# Substitutions in a minibinder against a TusE/DsrC/DsvC family protein

The target was a TusE/DsrC/DsvC family sulfur relay protein from Actinomycetes.

Target sequence: MPTNTLNGRSFDVDDEGFFTVRDQWSEELAHDLAALIGVELDEEHLAPLLFMRKDAGEEGNTPTLRRMQTVGGFEVRDLYRLYPGKPAKKMAWLAGLPKPVGCV

Starting minibinder: SEEENEKMIKVSERILSLQDEMAELGVKEEEIDKYDVGFAGDDEEKKKLLEKLEKIHEELVKANN

Computed backbone of the complex, before any changes:
């Protein structure tokens, strides 16, 4: 199991860099990870990540888009604006969740 | 690209609309969740999901008419 280190913090990941140990994540680490891909985690960017972690819990996966909308109140158009291209992949990666089901 | 984002937004909005209509027609949330490759699926998987949901929705509408 690979281990990455960023700014003195170590965390375990799969071959694509997704967390395999959920509780190694922190908001501080998320900001550092976001900087690697050119994203600034202001409140608007952070909110869906926090919801995803809360909804997934300690052993679950990225919520469905339906749950993001009906439970989280996030609109798909806003998610694509905040995280263009592959929003689910980017958000799961930044939220320290496993690679989303169906993601390539 | 903005064009590809807009296309995938439209596909996703249609999937969400179909899932809402399934719920209105009495499909349980547990069953609706099974028809979700996640919004993380690639473009082809999302298109396949949309086709599947349109067929399911069409059959449900026929059954309720």
């Amino acid at each position: 199991m690979p281990t990455n280190t960023l700014n003195g913090r170590s965390f375990d990941v799969d071959d694509e860099g997704f967390f395999t140990v959920r509780d190694q994540w922190s908001e501080e680490l998320a900001h550092d990870l976001a900087a690697l891909i050119g994203v600034e985690l202001d409140e608007e960017h952070l909110a869906p990540l926090l919801f995803m972690r809360k909804d997934a819990g300690e052993e679950g996966n990225t919520p469905t888009l339906r749950r993001m909308q009906t439970v989280g109140g996030f609109e798909v158009r806003d998610l694509y604006r905040l995280y263009p291209g592959k929003p689910a992949k980017k958000m799961a990666w930044l939220a320290g969740l496993p690679k989303p089901v169906g993601c390539v | 690209s903005e064009e590809e984002n807009e296309k995938m937004i439209k596909v996703s909005e249609r999937i969400l609309s179909l899932q809402d209509e399934m719920a209105e027609l009495g499909v349980k949330e547990e069953e609706i969740d099974k028809y979700d490759v996640g919004f993380a699926g690639d473009d082809e998987e999302k298109k396949k999901l949309l086709e599947k949901l349109e067929k399911i929705h069409e059959e449900l509408v026929k059954a309720n008419n």

All structures and outcomes reported here were computed predictions, unverified by measurement.

## Step 1

The starting design, the first template, received E13->D and E29->Q. Binder E13 packed against target V76 and formed a salt bridge with target R77, while binder E29 paired with target R66. With both substitutions, the binder likely ranked below the template. D13 only grazed V76, and Q29 held R66 by a hydrogen bond. Losing two charge pairs probably explained the decline.

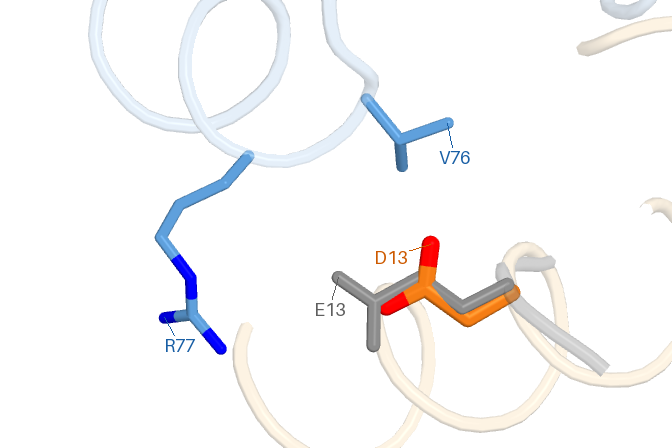
E13->D beside target V76 and R77, with the old side chain gray, the new one orange and target residues blue. Only one of the repeated predictions is pictured each time, with dashes for its possible hydrogen bonds; only those that persist from model to model count as bonds in the text.

## Step 2

This step combined E13->K, D33->A, D36->T and F39->M. E13 paired with target R77, D33 and D36 lay by target T64, and F39 nestled among target L65, M68, P87, A88 and M91. In silico, affinity declined relative to the template. T36 gained a backbone hydrogen bond with target C103, but K13 put a positive charge near R77, and M39 lost P87 and M91. Repulsion and poorer packing plausibly outweighed the gain.

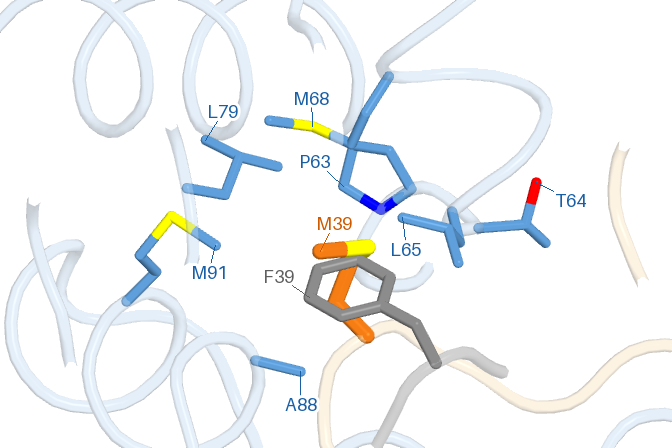
F39->M among target T64, L65, M68, A88 and M91.

## Step 3

D42->T and K46->S replaced residues that only brushed target V104 and Y80, respectively. The modelled interaction was essentially undisturbed, and the template was retained. T42 made marginal contact with V104 and S46 had no stable partner, suggesting that neither original side chain was essential.

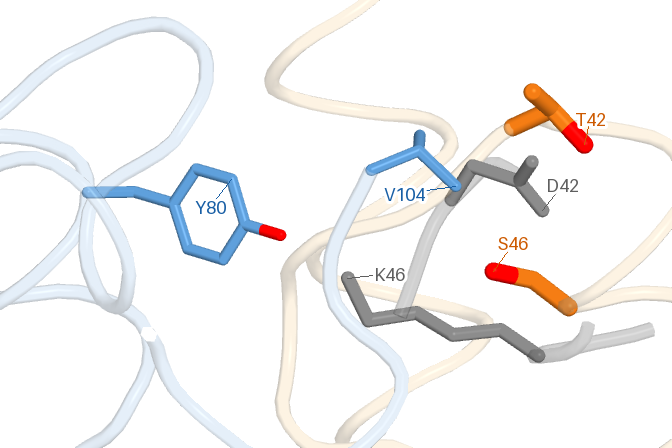
D42->T and K46->S with target Y80 and V104.

## Step 4

Q19->L, D20->K, V37->P and F39->D came together. Q19 and D20 engaged target R66, V37 skimmed target V101 and G102, and F39 occupied the nonpolar patch around target L65. Against the template, the variant likely tied on binding and was not adopted. The binder shifted: P37 met L65, while D39 lay against V101 and G102 and made a backbone hydrogen bond with target C103. L19 still touched R66, but K20 did not. The rearranged loop may have compensated for the lost ring and salt bridge.

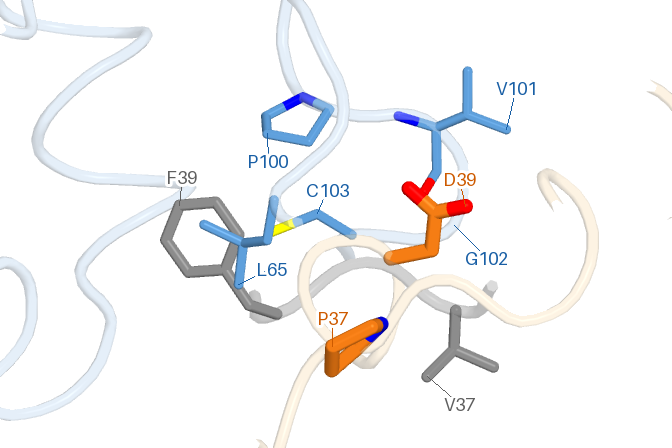
F39->D and V37->P near target L65 and P100 to C103, with the old binder superposed on the new pose.

## Step 5

The substitutions were N5->Q, E6->K, E29->Q and E45->S. N5 contacted target Y80 and the backbone of target G85, E6 and E29 paired with target R77 and R66, and E45 grazed target G102. With these changes, the binder likely ranked below the template. Q5 preserved both contacts, but K6 and S45 had no stable partners, Q29 only hydrogen-bonded to R66, and binder M8 left Y80. The two missing salt bridges were a plausible cause.

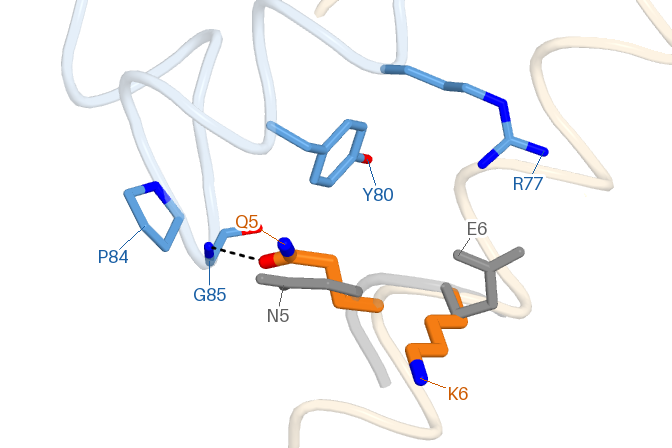
N5->Q and E6->K near target R77, Y80 and G85.

## Step 6

N5->Y enlarged the residue beside target Y80 and G85, and I32->D charged one that rested against target R66. In silico, affinity fell far below the template's. The binder could not be placed reliably, so no contacts explained the result. Crowding at position 5 or lost nonpolar packing at position 32 were both possible.

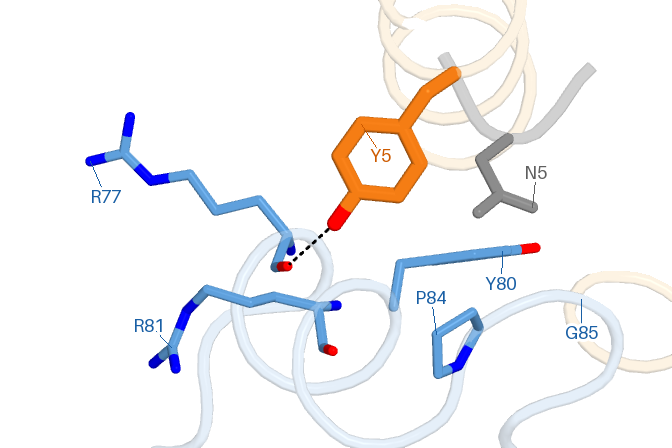
N5->Y near target Y80, P84 and G85.

## Step 7

I9->L and E13->Y altered adjacent turns of helix 1, where I9 lay against target R77 and Y80 and E13 engaged target V76 and R77. Due to this pair, the predicted interaction was severely undermined. No dependable binding geometry emerged. Tyrosine could not supply the charge that paired with R77, although leucine's different branching may also have mattered.

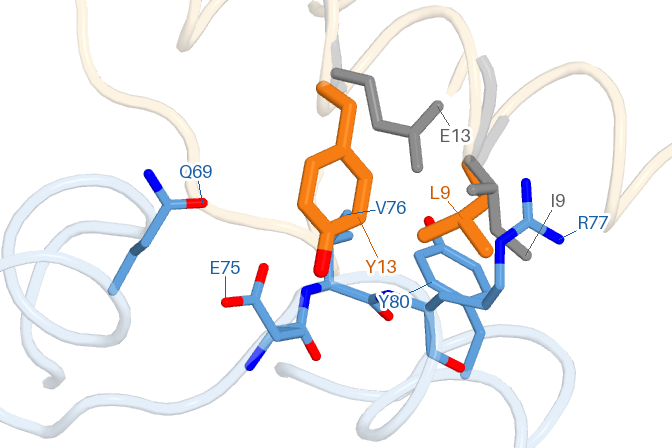
I9->L and E13->Y near target V76, R77 and Y80, with the variant superposed on the earlier pose.

## Step 8

I9->V shortened the side chain touching target R77 and Y80, and D42->S replaced the loop residue against target V104. Against the template, the pair likely won on binding, and the variant became the new template. V9 kept both partners, and S42 only grazed V104. Binder N5 gained contact with target P84 and a hydrogen bond to the Y80 backbone. Valine may have let the helix settle closer, but neither substitution was tested alone.

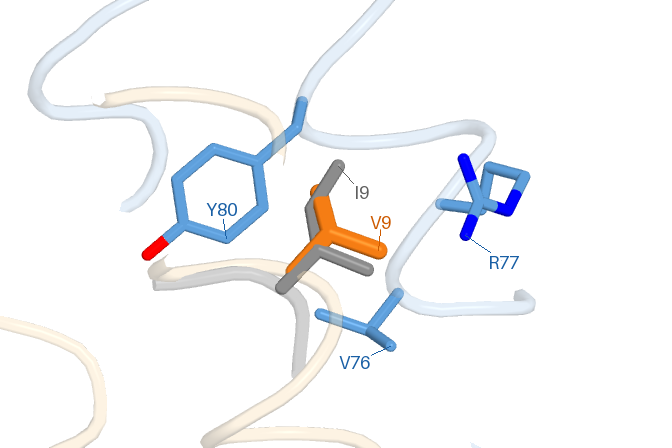
I9->V beside target V76, R77 and Y80.

## Step 9

N5->L was paired with Q19->Y. N5 touched target Y80 and P84 and hydrogen-bonded to the target backbone at Y80 and G85, while Q19 leaned on target R66. With these substitutions, the binder likely ranked far below the template. Y19 still met R66, but L5 retained only packing against Y80, and binder F39 lost contact with target L79. The inability of leucine's side chain to hydrogen-bond probably contributed.

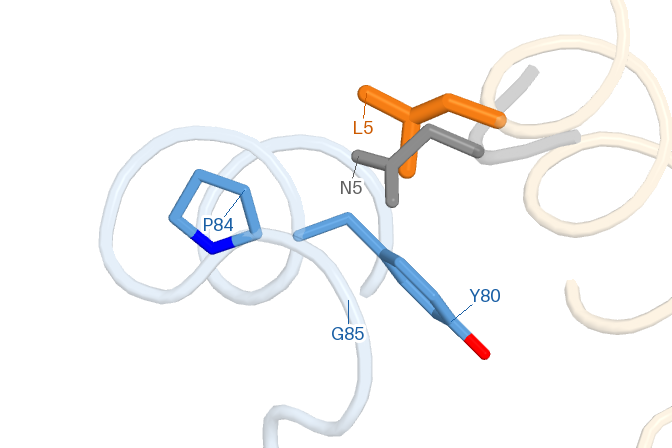
N5->L beside target Y80, P84 and G85.

## Step 10

This step introduced N5->V, V9->W, I32->A and S42->M. N5 and V9 both met target Y80, I32 touched target R66, and S42 skimmed target V104. In silico, affinity declined steeply relative to the template. No reliable complex was obtained, leaving the cause open, though lost hydrogen bonds and added bulk near Y80 were candidates.

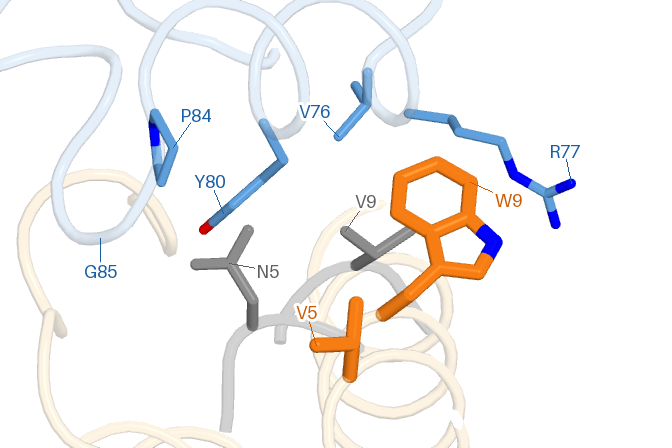
V9->W and N5->V near target R77, Y80 and G85.

## Step 11

D20->P and A23->L changed two helix 1 residues facing target R66, the first forming a salt bridge and the second scarcely reaching it. Due to these substitutions, the modelled interaction was strongly undermined. Neither new residue held a target contact, although binder D33 now paired with R66. Proline, which lacks a backbone amide hydrogen, may have destabilized the helix.

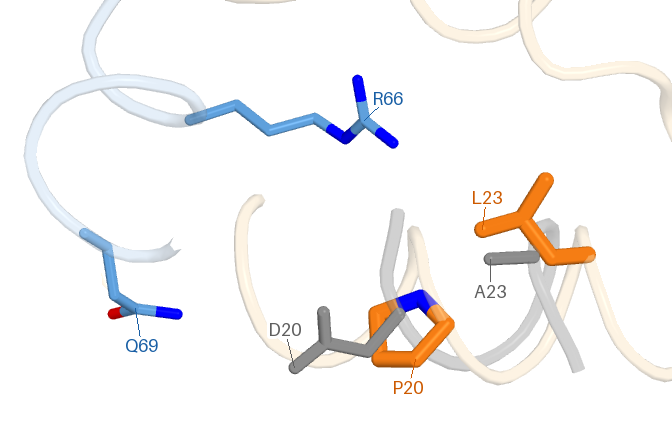
D20->P and A23->L near target R66 and Q69.

## Step 12

V9->W and D20->W replaced the valine against target R77 and Y80 and the aspartate paired with target R66. Against the template, the variant likely lost on binding. W9 kept both partners and binder S12 moved from target V76 to Y80, but W20 hardly reached R66. Binder E6 and E13 both lost their salt bridges to R77, suggesting that the large ring at position 9 disrupted its neighbours.

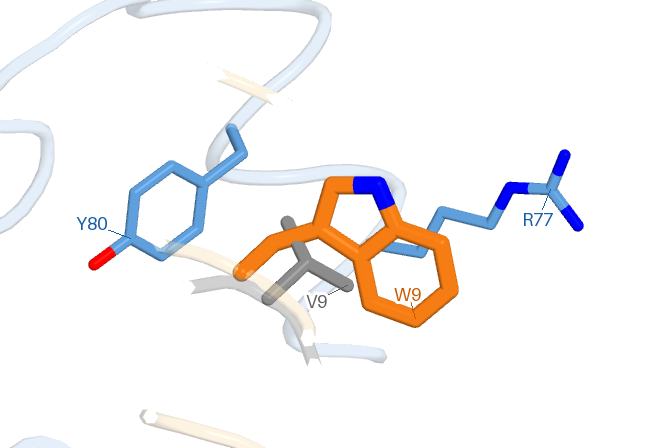
V9->W against target R77 and Y80.

## Step 13

E13->W and E29->D altered the glutamates paired with target R77 and R66, respectively. With both, the binder likely ranked far below the template. Its placement was too uncertain to assign contacts. Tryptophan removed one charge and aspartate shortened the reach of the other, which may have compromised both salt bridges.

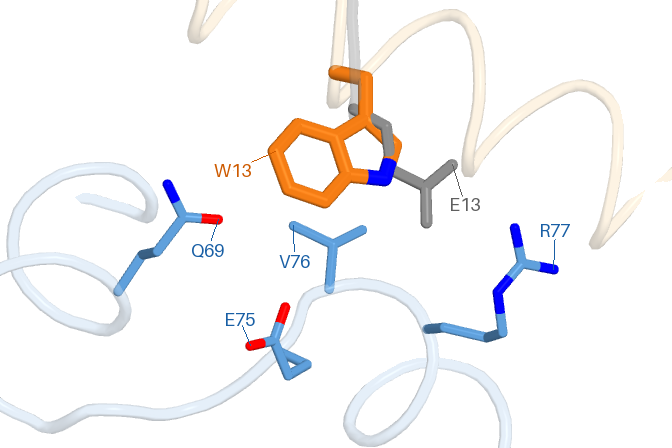
E13->W near target Q69, V76 and R77.

## Step 14

N5->D was combined with E24->K. N5 engaged target Y80, P84 and G85, whereas E24 had no stable partner. In silico, affinity improved over the template, and both substitutions were carried forward. D5 retained packing against Y80 and the hydrogen bond to the G85 backbone, K24 stayed free, and binder D20 lost its salt bridge to target R66. These contacts did not explain the gain.

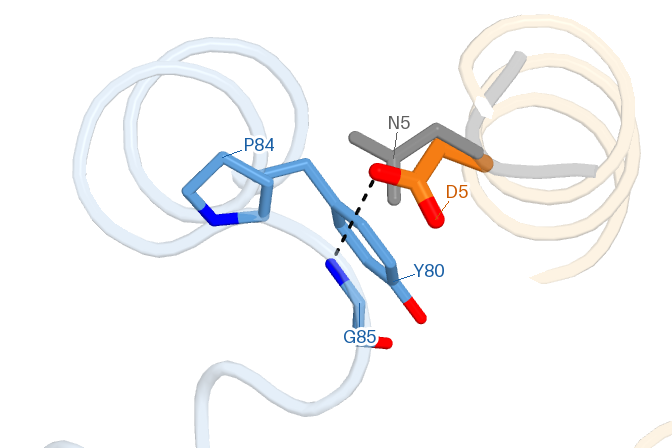
N5->D beside target Y80, P84 and G85.

## Step 15

L16->Y and F39->M changed two nonpolar contacts. L16 touched target L65, R66 and V76, and F39 touched target T62, L65, M68, P87, A88 and M91. Due to the pair, the predicted interaction was greatly undermined. Y16 reached only target Q69, and M39 lost T62 and P87. Both replacements probably fitted this largely hydrophobic surface less closely.

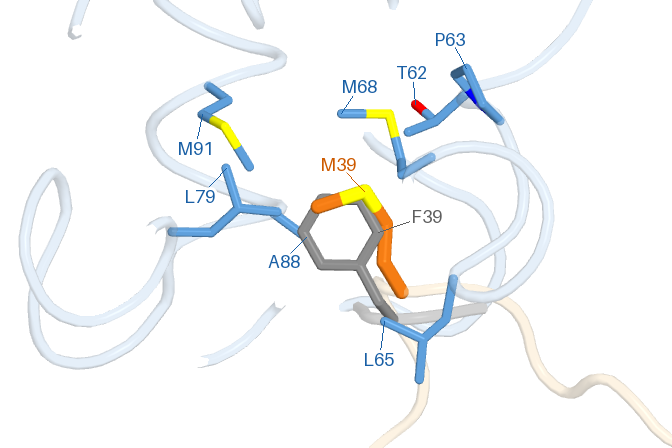
F39->M among target T62, L65, M68, A88 and M91.

## Step 16

E2->P and S17->E affected helix 1 residues without lasting target contacts. Against the template, the variant likely tied on binding and was set aside. Neither new residue engaged the target. Proline was presumably tolerated because a helix's first turn does not need its amide hydrogens for helical bonding.

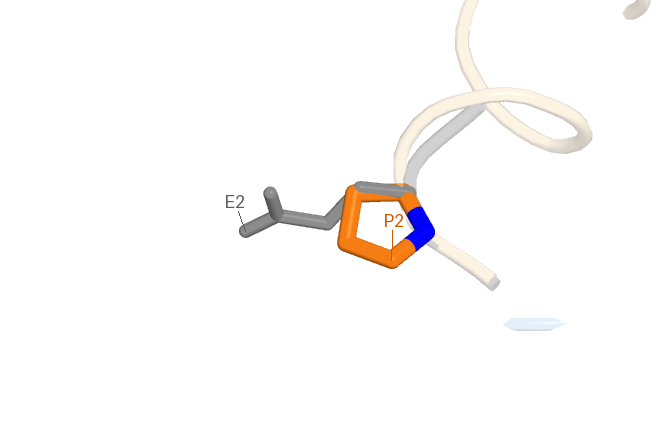
E2->P, with no target residue close enough to show.

## Step 17

The substitutions were K7->E, Q19->L, K46->I and E51->K. Q19 rested on target R66, K46 grazed target Y80, and the others had no stable partners. With all four, the binder likely ranked above the template, which it replaced. Only L19 of the four touched the target, still at R66, while binder D43 gained a salt bridge with target K86. That bridge, or leucine's fit along the arginine's aliphatic stem, may have helped, but no substitution could be credited alone.

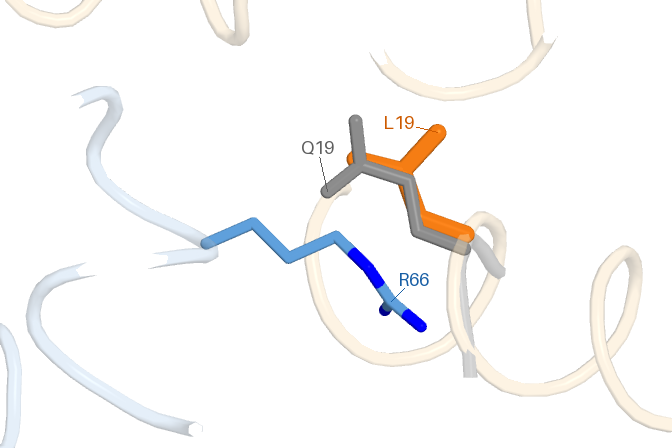
Q19->L against target R66.

## Step 18

V9->L enlarged the residue against target R77 and Y80, and D20->G removed a side chain that by now only brushed target R66. In silico, affinity dropped far below the template's. L9 added target V76, G20 still brushed R66, and binder S12 gained Y80. However, binder D5 and M8 left Y80, and D5 lost its hydrogen bond to target G85. Leucine may have displaced the start of helix 1, and glycine may have loosened the helix.

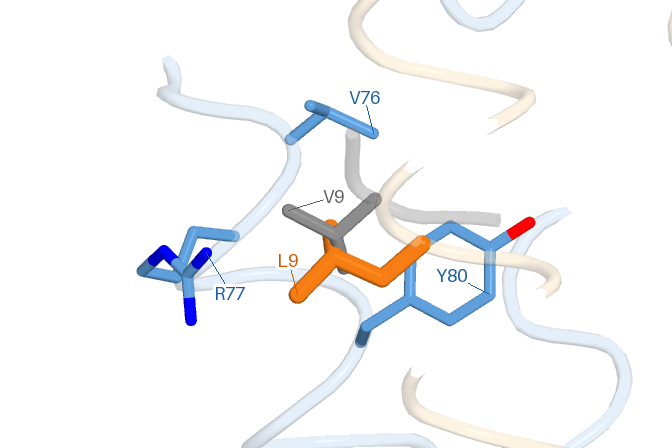
V9->L beside target V76, R77 and Y80.

## Step 19

V9->W and F39->D replaced the valine on target R77 and Y80 and the ring among target L65, P87, A88 and M91. Due to these changes, the computed interaction was heavily undermined. D39 made hydrogen bonds along target K86 to K89 but gave up L65 and M91. W9 kept its partners, yet binder D5 and M8 lost Y80, and binder E6 lost R77. The new polar contacts apparently could not offset lost packing and crowding at position 9.

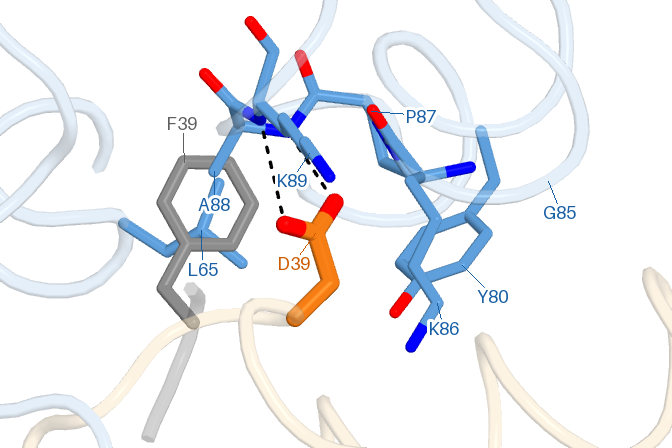
F39->D near target L65 and K86 to K89.

## The final design and what the predictions favored

The best design came from step 17 and was predicted to bind far better than the start. It carried N5->D, K7->E, I9->V, Q19->L, E24->K, D42->S, K46->I and E51->K.

Final sequence: SEEEDEEMVKVSERILSLLDEMAKLGVKEEEIDKYDVGFAGSDEEIKKLLKKLEKIHEELVKANN

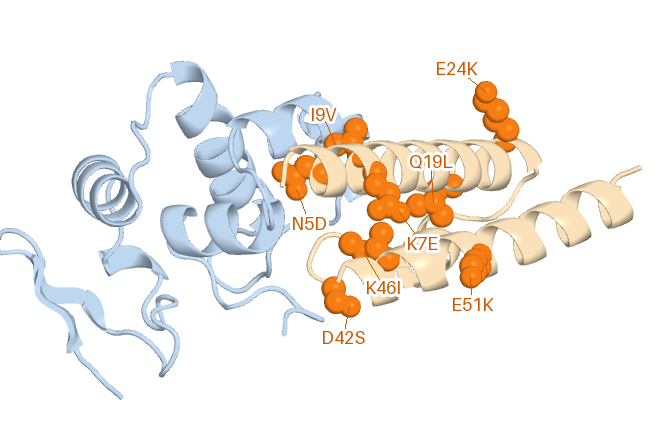
The final complex, with the target pale blue, the binder pale orange and side chains differing from the start as orange spheres.

Because substitutions always came in groups, preferences at single positions remained inferences. The predictions favored acidic binder residues opposite the target's basic ones: E6 and E13 at target R77, E29 at target R66, and D43 at target K86. They also favored closely fitting nonpolar side chains, with binder L16 on target L65 and V76, L19 along target R66, and F39 among target L65, P87, A88 and M91. Around target Y80, the preferred binder kept M8, a compact valine at position 9, and aspartate or asparagine at position 5 to hydrogen-bond to the target backbone at G85.

The predictions disfavored variants that replaced binder E13 or E29, put leucine or tryptophan at position 9, placed a nonpolar or aromatic residue at position 5, or introduced proline or glycine at position 20. Replacing binder F39 was tolerated only once, with other substitutions and a shifted pose, and brought no predicted gain.